# Fitting a nanobody to the helices of a TetR regulator

A helical protein surface that mixes charged and hydrophobic side chains poses an awkward problem: a binder must cover the greasy patches without stranding a charge away from water. The target here, a bacterial transcriptional regulator of the TetR family, presented such a surface to a nanobody.

Target sequence: MASGSYEITDKRILESGKKLFLKNGYERTNLRDLCRAAGVTTGAFYRHFEDKASLFTALVEEAANGLLAKFDRAEEECFDFIGAGNTEEVWRVSSETITAFIHYIYAHFEEFKLILCCSGGTKYSDYIDWLVERELRSTYRMFDLLDQKSVPYHRIAGQELHMILHAYYACLFETVLHDFSREEALDSARSLSEFFSAGWRKILRI

Starting nanobody: DVQLQASGGGSVQAGGSLRLSCVASQNIFRLNEMGWYRQVPGSQRERVALIFYRGTDLAGSVEGRFTISRDNAKNSIYLQMNNLKPEDSAVYYCRASDFGEYWGQGTQVTVSS

Predicted complex (target, then binder):
Amino acid sequence: MASGSYEITDKRILESGKKLFLKNGYERTNLRDLCRAAGVTTGAFYRHFEDKASLFTALVEEAANGLLAKFDRAEEECFDFIGAGNTEEVWRVSSETITAFIHYIYAHFEEFKLILCCSGGTKYSDYIDWLVERELRSTYRMFDLLDQKSVPYHRIAGQELHMILHAYYACLFETVLHDFSREEALDSARSLSEFFSAGWRKILRI
Amino acid sequence: DVQLQASGGGSVQAGGSLRLSCVASQNIFRLNEMGWYRQVPGSQRERVALIFYRGTDLAGSVEGRFTISRDNAKNSIYLQMNNLKPEDSAVYYCRASDFGEYWGQGTQVTVSS
């Protein structure tokens, strides 16, 4: 049956791709070897995916976009609190957000392993930079809102912001790079939240 | 640097249909996401529909009436809008994400009762 066969073939290609990308990385995974491992021809592969990069995207995009969506939700909540004059609540949102990130990352652990460790040669090799740039833009919007509300703070240079934000995400993703258990990652996230919150309060004087 | 050209807006009676198109200057497969937002004067832009490589996401207010799709050969995405209501009247914007955020120029949709 064509639809049943298509779905079975799709699943085999996805499973083969995930396994080989996790083992060898994206660049070192040969399409012919991937198709052979999946038990499909290259013609069958092209009925499902435009190329190897499309397969990698299909494997990780839900996880990647889901984490960005959690960032956006947290950002909106922070801006609502600042707008309502409750700037102190931003720190509680930040603490809850890193915990939610860890739960999400561990629900999609293999996908984040692919993104962080196996994505050389794909657009996902820059994923941490995507998060940092998104947070940087969010931080500038937060500064503008603080200015509008006449909330005093110390504005720091954009280069310093970038460095600190990058350090934050690098620390967060050490949990994946070094295969922490979910419990170890949650413990680490709590420590990271305390560390970075204290640092931000000191630097921004808020 | 991604450039987006949106088209297909216009005026239609309630219950009618329109199809919006957005052409990207780059291969849309390489973009993280594309989608449609809409804005009425005095309000923030609101998300209408997103499209990923294998997935879509539709706002609850348009679910069942709007469909988002793509044509990789034309570097285009489409928003098929059926059973249009006066509250769907807005300027519709195509948006793409990569390392930056890119917006097309808006296209006006007007639904008369």
């Amino acid at each position: 049956m064509a639809s049943g066969s298509y779905e079975i073939t799709d699943k085999r290609i996805l499973e083969s791709g995930k396994k080989l990308f996790l083992k060898n990385g994206y660049e070192r995974t040969n399409l012919r070897d991937l198709c052979r491992a999946a038990g499909v021809t290259t013609g069958a592969f092209y009925r499902h995916f435009e190329d190897k990069a499309s397969l990698f995207t299909a494997l990780v995009e839900e996880a990647a976009n889901g984490l960005l969506a959690k960032f956006d939700r947290a950002e909106e909540e922070c801006f609502d609190f600042i707008g309502a004059g409750n700037t102190e609540e931003v720190w509680r949102v930040s603490s809850e957000t890193i915990t939610a990130f860890i739960h999400y990352i561990y629900a999609h652990f293999e996908e984040f392993k692919l993104i962080l460790c196996c994505s050389g040669g794909t657009k996902y090799s820059d994923y941490i930079d995507w998060l940092v740039e998104r947070e940087l833009r969010s931080t500038y919007r937060m500064f503008d809102l603080l200015d509008q509300k006449s909330v005093p703070y110390h504005r720091i240079a954009g280069q310093e912001l970038h460095m600190i934000l990058h350090a934050y995400y690098a620390c967060l993703f050490e949990t994946v790079l070094h295969d922490f258990s979910r419990e170890e990652a949650l413990d680490s996230a709590r420590s990271l939240s305390e560390f970075f919150s204290a640092g931000w309060r000191k630097i921004l004087r808020i | 640097d991604v450039q987006l050209q949106a088209s297909g807006g216009g005026s239609v009676q309630a219950g009618g249909s329109l199809r919006l198109s957005c052409v990207a200057s780059q291969n849309i497969f390489r973009l993280n996401e594309m989608g449609w937002y809409r804005q009425v004067p005095g309000s923030q832009r609101e998300r209408v529909a997103l499209i990923f490589y294998r997935g879509t996401d539709l706002a609850g207010s348009v679910e069942g009436r709007f469909t988002i799709s793509r044509d990789n050969a034309k570097n285009s995405i489409y928003l098929q809008m059926n059973n249009l209501k006066p509250e769907d009247s807005a300027v519709y914007y195509c948006r793409a994400s990569d390392f930056g955020e890119y917006w097309g120029q808006g296209t006006q949709v007007t639904v008369s009762s």

All structures and binding outcomes were computed, and none came from measurement. Residues are numbered sequentially along each chain, without an antibody numbering scheme. Each variant made one swap in the template, meaning the best design up to that point.

## CDR2 and the surface around target Glu61

The first swap was Tyr53→Ile, in the binder's second binding loop, CDR2. The tyrosine lay against target Phe49, Ser54, Thr57 and Ala58, while its backbone hydrogen-bonded to Glu61. The variant's predicted affinity sank far below the template's, and the swap was dropped. No reliable binding arrangement emerged, perhaps because a short, branched side chain could not cover the same surface as the ring.

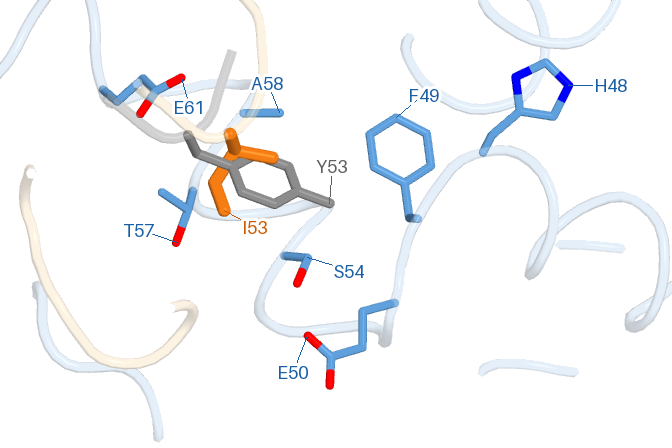
Tyr53→Ile near target Phe49, Ser54, Thr57 and Ala58, with the old side chain gray, the new one orange and target residues blue. Only one of the repeated predictions is pictured each time, with dashes for its possible hydrogen bonds; the text follows the consensus of the predictions, so the two can differ.

Gly55→Asp added a carboxylate where the binder only grazed target Glu61. With it, the binder was expected to bind much less tightly, so glycine stayed. The complex could not be modelled with confidence. Any side chain might crowd this spot or strain the loop, and repulsion from Glu61 may have added to the cost.

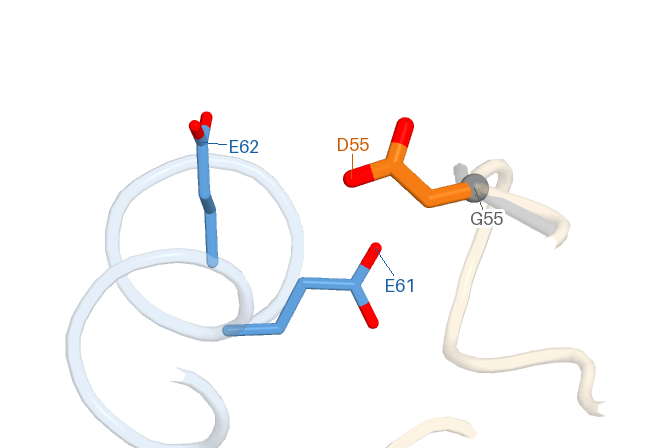
Gly55→Asp, overlaid on the template's pose, beside target Glu61 and Glu62.

Tyr53→Trp enlarged the ring resting on target Phe49, Ser54, Thr57 and Ala58. Of template and variant, the better predicted binder was the template, by far. The variant found no convincing placement, suggesting that aromatic character alone was insufficient and the indole too bulky.

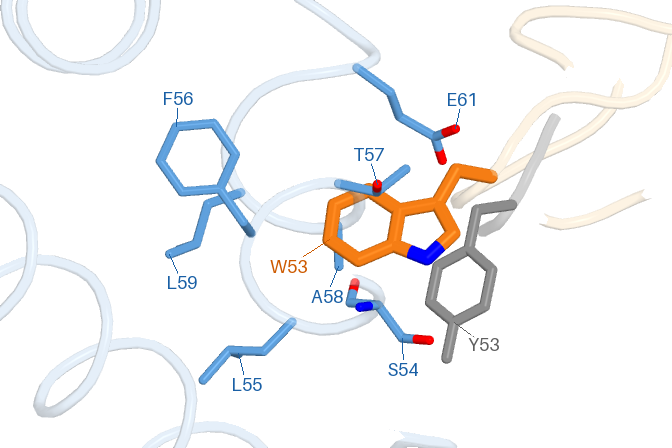
Tyr53→Trp, overlaid on the template's pose, with target Ser54, Thr57, Ala58 and Glu61.

Tyr53→His offered the same patch a smaller, more polar ring. Carrying histidine, the binder was predicted to bind far worse than the template, which remained unchanged. Its position on the target was uncertain, and the imidazole may have lacked tyrosine's reach and packing surface.

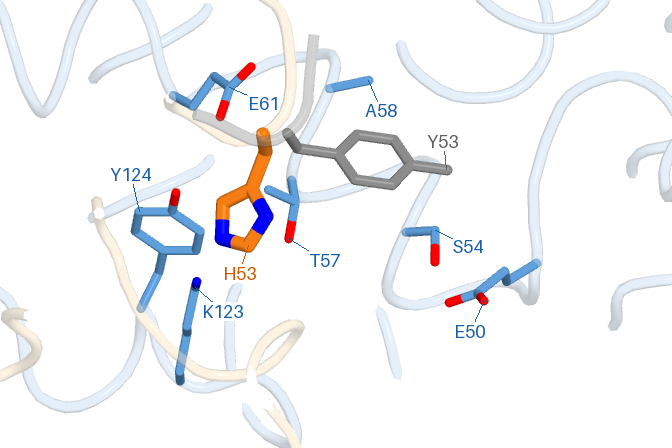
Tyr53→His, overlaid on the template's pose, near target Ser54, Thr57, Ala58 and Glu61.

## CDR1 and the neighboring CDR2 loop

Asn32→Ile replaced a binder amide that hydrogen-bonded to target Asn65 and leaned on Trp130. The predicted effect was an improvement, and this variant became the template. Isoleucine gave up the hydrogen bond but stayed against Trp130. Elsewhere, binder Glu33 gained a salt bridge to target Arg134 and binder Phe99 reached target Asp129, although binder Arg95 came near the like charge of target Arg137. A hydrocarbon probably suited the tryptophan better, and a small resettling of the interface may also have helped.

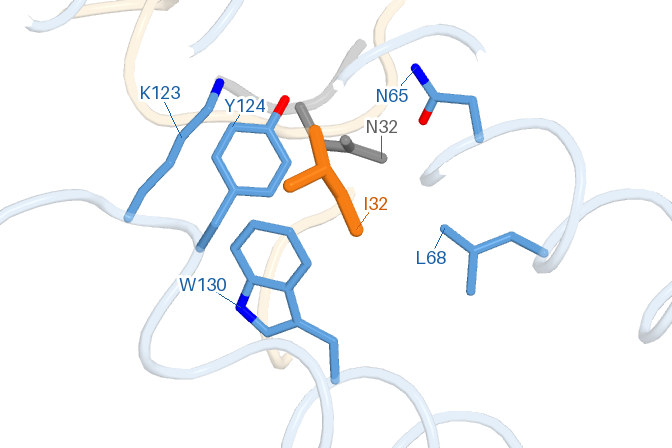
Asn32→Ile among target Asn65, Leu68, Lys123 and Trp130.

Gly55→Asn placed a neutral amide where glycine brushed target Glu61. The computed affinity fell far below that of the new template, and the swap was discarded. No dependable complex emerged. Because asparagine is uncharged, repulsion could not explain both swaps at this position. A need for glycine's small size or backbone freedom fitted better.

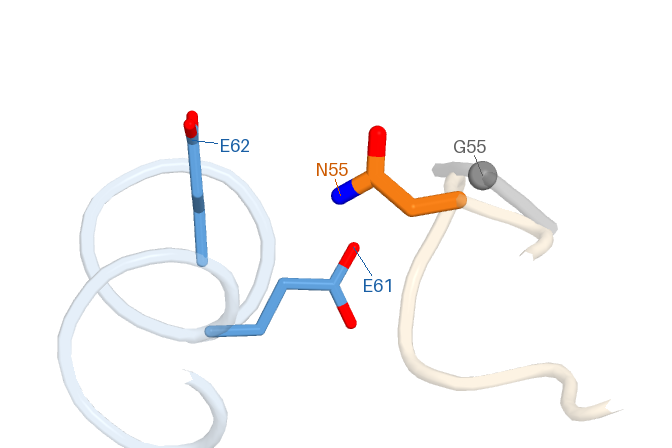
Gly55→Asn, overlaid on the template's pose, beside target Glu61 and Glu62.

Arg30→Lys kept the positive charge of a binder residue that, in this template, only skimmed target Lys123. With lysine, the binder was expected to bind more tightly, and the swap was carried forward. The new side chain touched Lys123 just as lightly, so the contacts did not explain the gain.

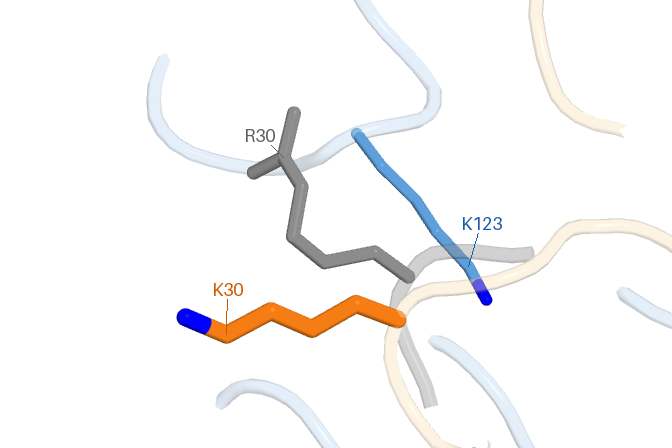
Arg30→Lys beside target Lys123.

Leu31→Ile moved a side-chain branch closer to the binder's backbone, which here hydrogen-bonded to target Lys123. Of the two designs, the template was the better predicted binder and was retained. The variant lost that hydrogen bond, and binder Phe29 lost its packing against target Ser54. Branching at the β-carbon restricts a backbone and may have shifted the loop.

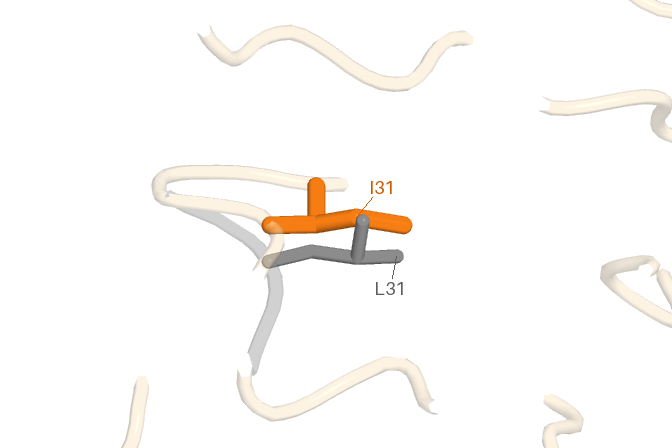
Leu31→Ile, with no target residue close enough to be drawn.

Tyr53→His was then repeated with Ile32 and Lys30 in the binder. The tyrosine still covered target Phe49, Ser54, Thr57 and Ala58, with its backbone bonded to Glu61. Carrying histidine, the binder was again predicted to bind far worse, and tyrosine stayed. No trustworthy placement was found, so the CDR1 changes apparently could not compensate for the smaller ring.

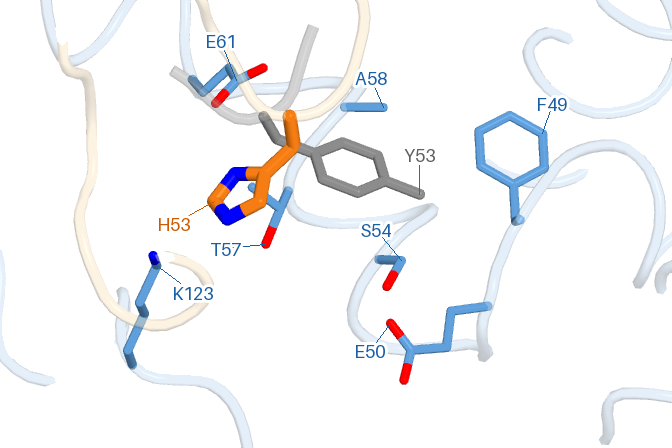
Tyr53→His near target Phe49, Ser54, Thr57, Ala58 and Glu61.

## CDR3 and the aromatic contacts across the site

Ser97→Thr added a methyl group to a binder residue that had no consistent contact with the target. The prediction was an improvement, and the variant became the template. Threonine lightly touched target Arg134, while binder Glu33 now packed against target Leu68. With so little direct contact, the benefit may have come from steadying CDR3 or positioning its neighbors.

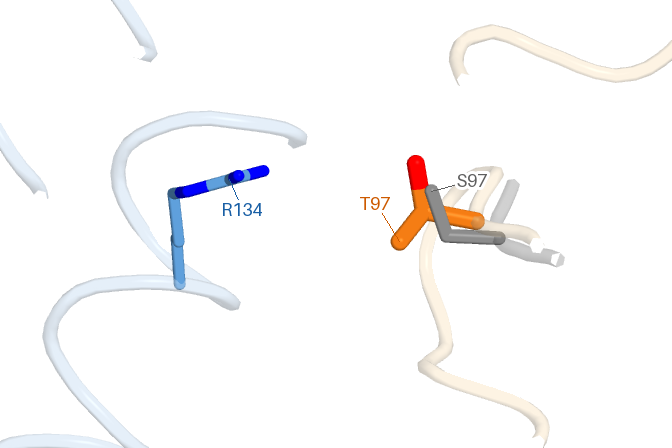
Ser97→Thr beside target Arg134.

Back in CDR2, Tyr53→Phe removed only the hydroxyl from the ring lying on target Phe49, Ser54, Thr57 and Ala58. The variant's predicted affinity dropped far below the template's, and it was set aside. Its binding geometry was unresolved. The hydroxyl, which every replacement at this position lacked, therefore seemed important. The contacts did not show why, since tyrosine's hydrogen bond to target Glu61 came from its backbone.

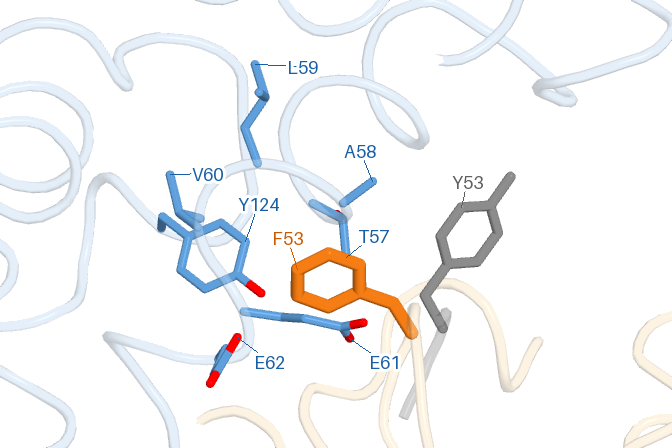
Tyr53→Phe, overlaid on the template's pose, with target Thr57, Ala58, Glu61 and Tyr124.

Asp98→Asn neutralized a CDR3 residue at the fringe of target Trp130. With the amide, the binder was expected to bind less tightly, so aspartate was kept. The glancing contact persisted, leaving no evident cause for the loss.

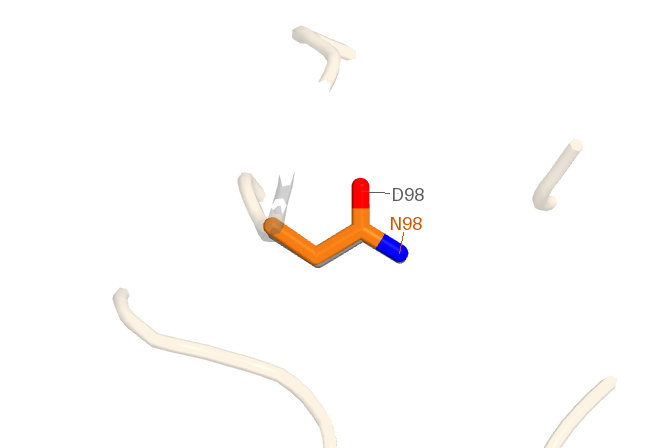
Asp98→Asn, with no target residue near enough to appear.

Phe99→Tyr added a hydroxyl to a binder ring nestled against target Asp126, Asp129 and Trp130, at a residue whose backbone hydrogen-bonded to Arg137. Carrying tyrosine, the binder was predicted to bind far worse than the template, and the swap was rejected. The variant could not be placed reliably. The hydroxyl may have lacked room, or been stripped of water without finding a partner.

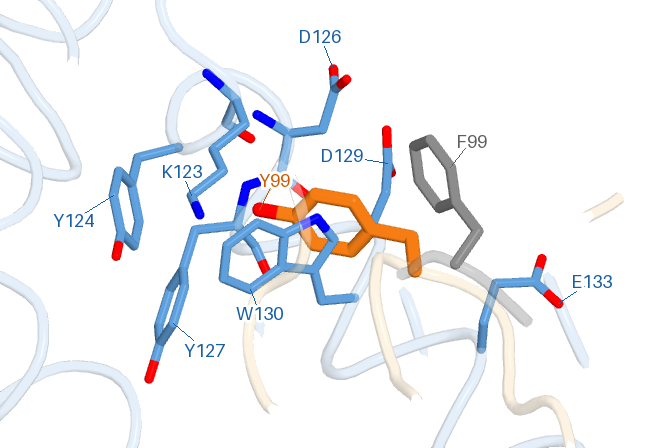
Phe99→Tyr, overlaid on the template's pose, among target Asp126, Asp129, Trp130 and Glu133.

## The charged edges of the interface

Arg54→Lys altered a CDR2 residue that formed a salt bridge with target Asp10, hydrogen-bonded to the backbone of His48 and rested on Phe49. Its own backbone bonded to target Glu61. The predicted effect was a large impairment, and the template stood. No well-defined complex emerged. Lysine preserved the charge, but probably could not engage several partners at once as the flat guanidinium group had.

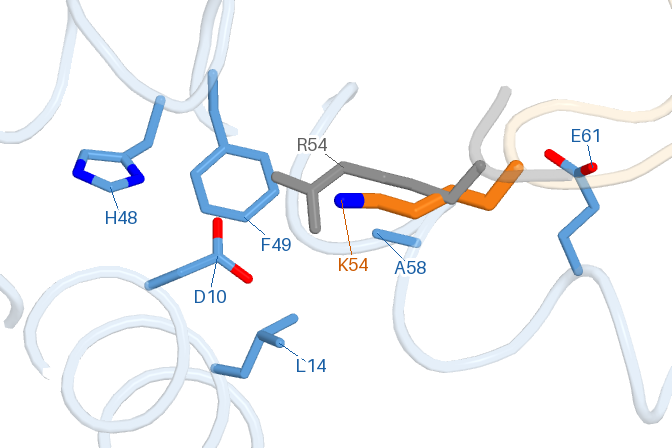
Arg54→Lys with target Asp10, His48, Phe49 and Glu61.

Glu33→Asp shortened a CDR1 side chain that lay against target Leu68 and paired with Arg134, close to the like charge of Asp72. The modelled affinity sank far below the template's, so glutamate remained. Aspartate kept the salt bridge and escaped Asp72, and binder Arg54 gained packing on target Ala58, but the Leu68 contact disappeared. Glutamate's extra methylene probably allowed packing and ion pairing together.

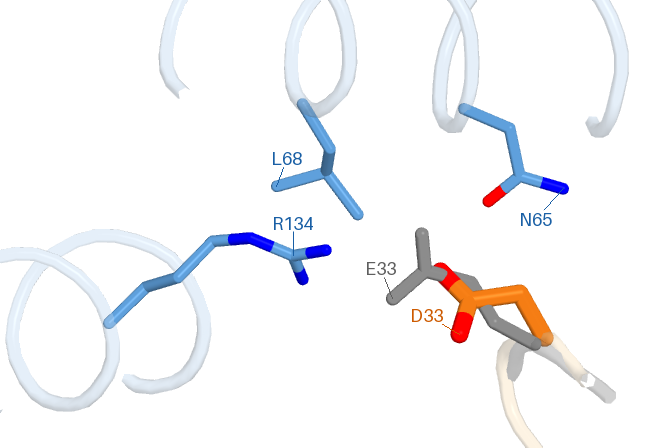
Glu33→Asp near target Asn65, Leu68 and Arg134.

Gly100→Pro put a rigid ring into CDR3 where glycine just reached target Arg137. With proline, the binder was expected to bind much less tightly, and the swap was not kept. Proline made no lasting target contact. Binder Glu101 gained a salt bridge to target Arg137, but binder Phe99 lost its backbone hydrogen bond to that residue, and binder Glu33 drew away from target Leu68 and Asp72. Proline probably reshaped the loop at a cost the new ion pair could not repay.

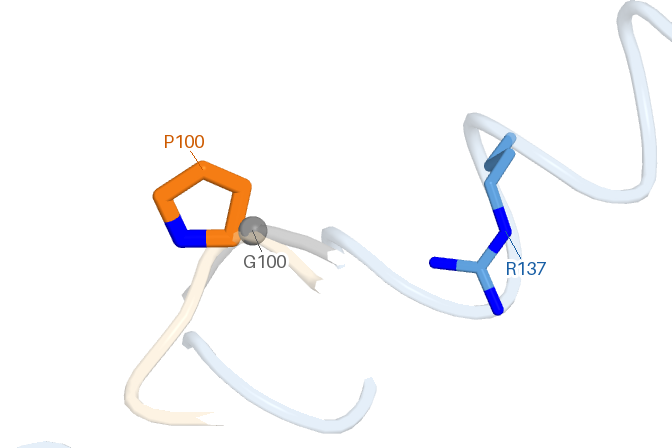
Gly100→Pro beside target Arg137.

## The interface as a whole

The best design carried Arg30→Lys + Asn32→Ile + Ser97→Thr. It was predicted to bind far better than the starting nanobody, although confidence in its modelled interface was only moderate.

Final nanobody: DVQLQASGGGSVQAGGSLRLSCVASQNIFKLIEMGWYRQVPGSQRERVALIFYRGTDLAGSVEGRFTISRDNAKNSIYLQMNNLKPEDSAVYYCRATDFGEYWGQGTQVTVSS

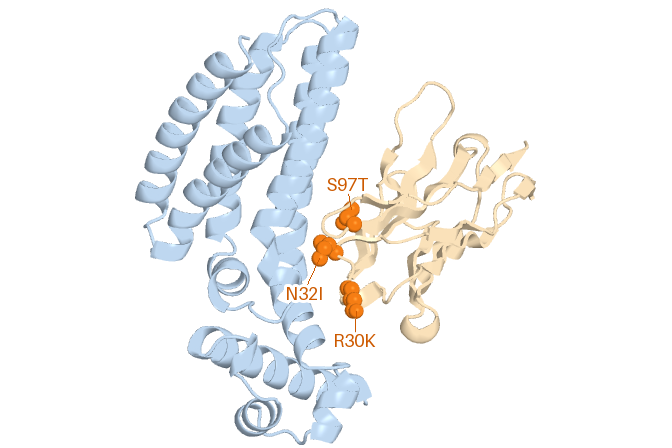
The final complex, with the target pale blue, the binder pale orange and the side chains that differ from the start as orange spheres.

The predictions favored a binder that gripped two patches. In CDR2, they called for Tyr53, hydroxyl included, against target Phe49, Ser54, Thr57 and Ala58, with Arg54 reaching target Asp10 and His48, and glycine at position 55. On the other patch, they favored hydrophobic Ile32 and Phe99 against target Trp130, and the full length of Glu33 to span target Leu68 and Arg134.

Around these anchors, the preferred binder residues were Lys30, Leu31, Thr97, Asp98 and Gly100, despite the light contact most of them made. The predictions argued against resizing the ring at binder position 53, adding a hydroxyl at 99, shortening the acid at 33, substituting lysine at 54, or restricting the loops at 31, 55 and 100.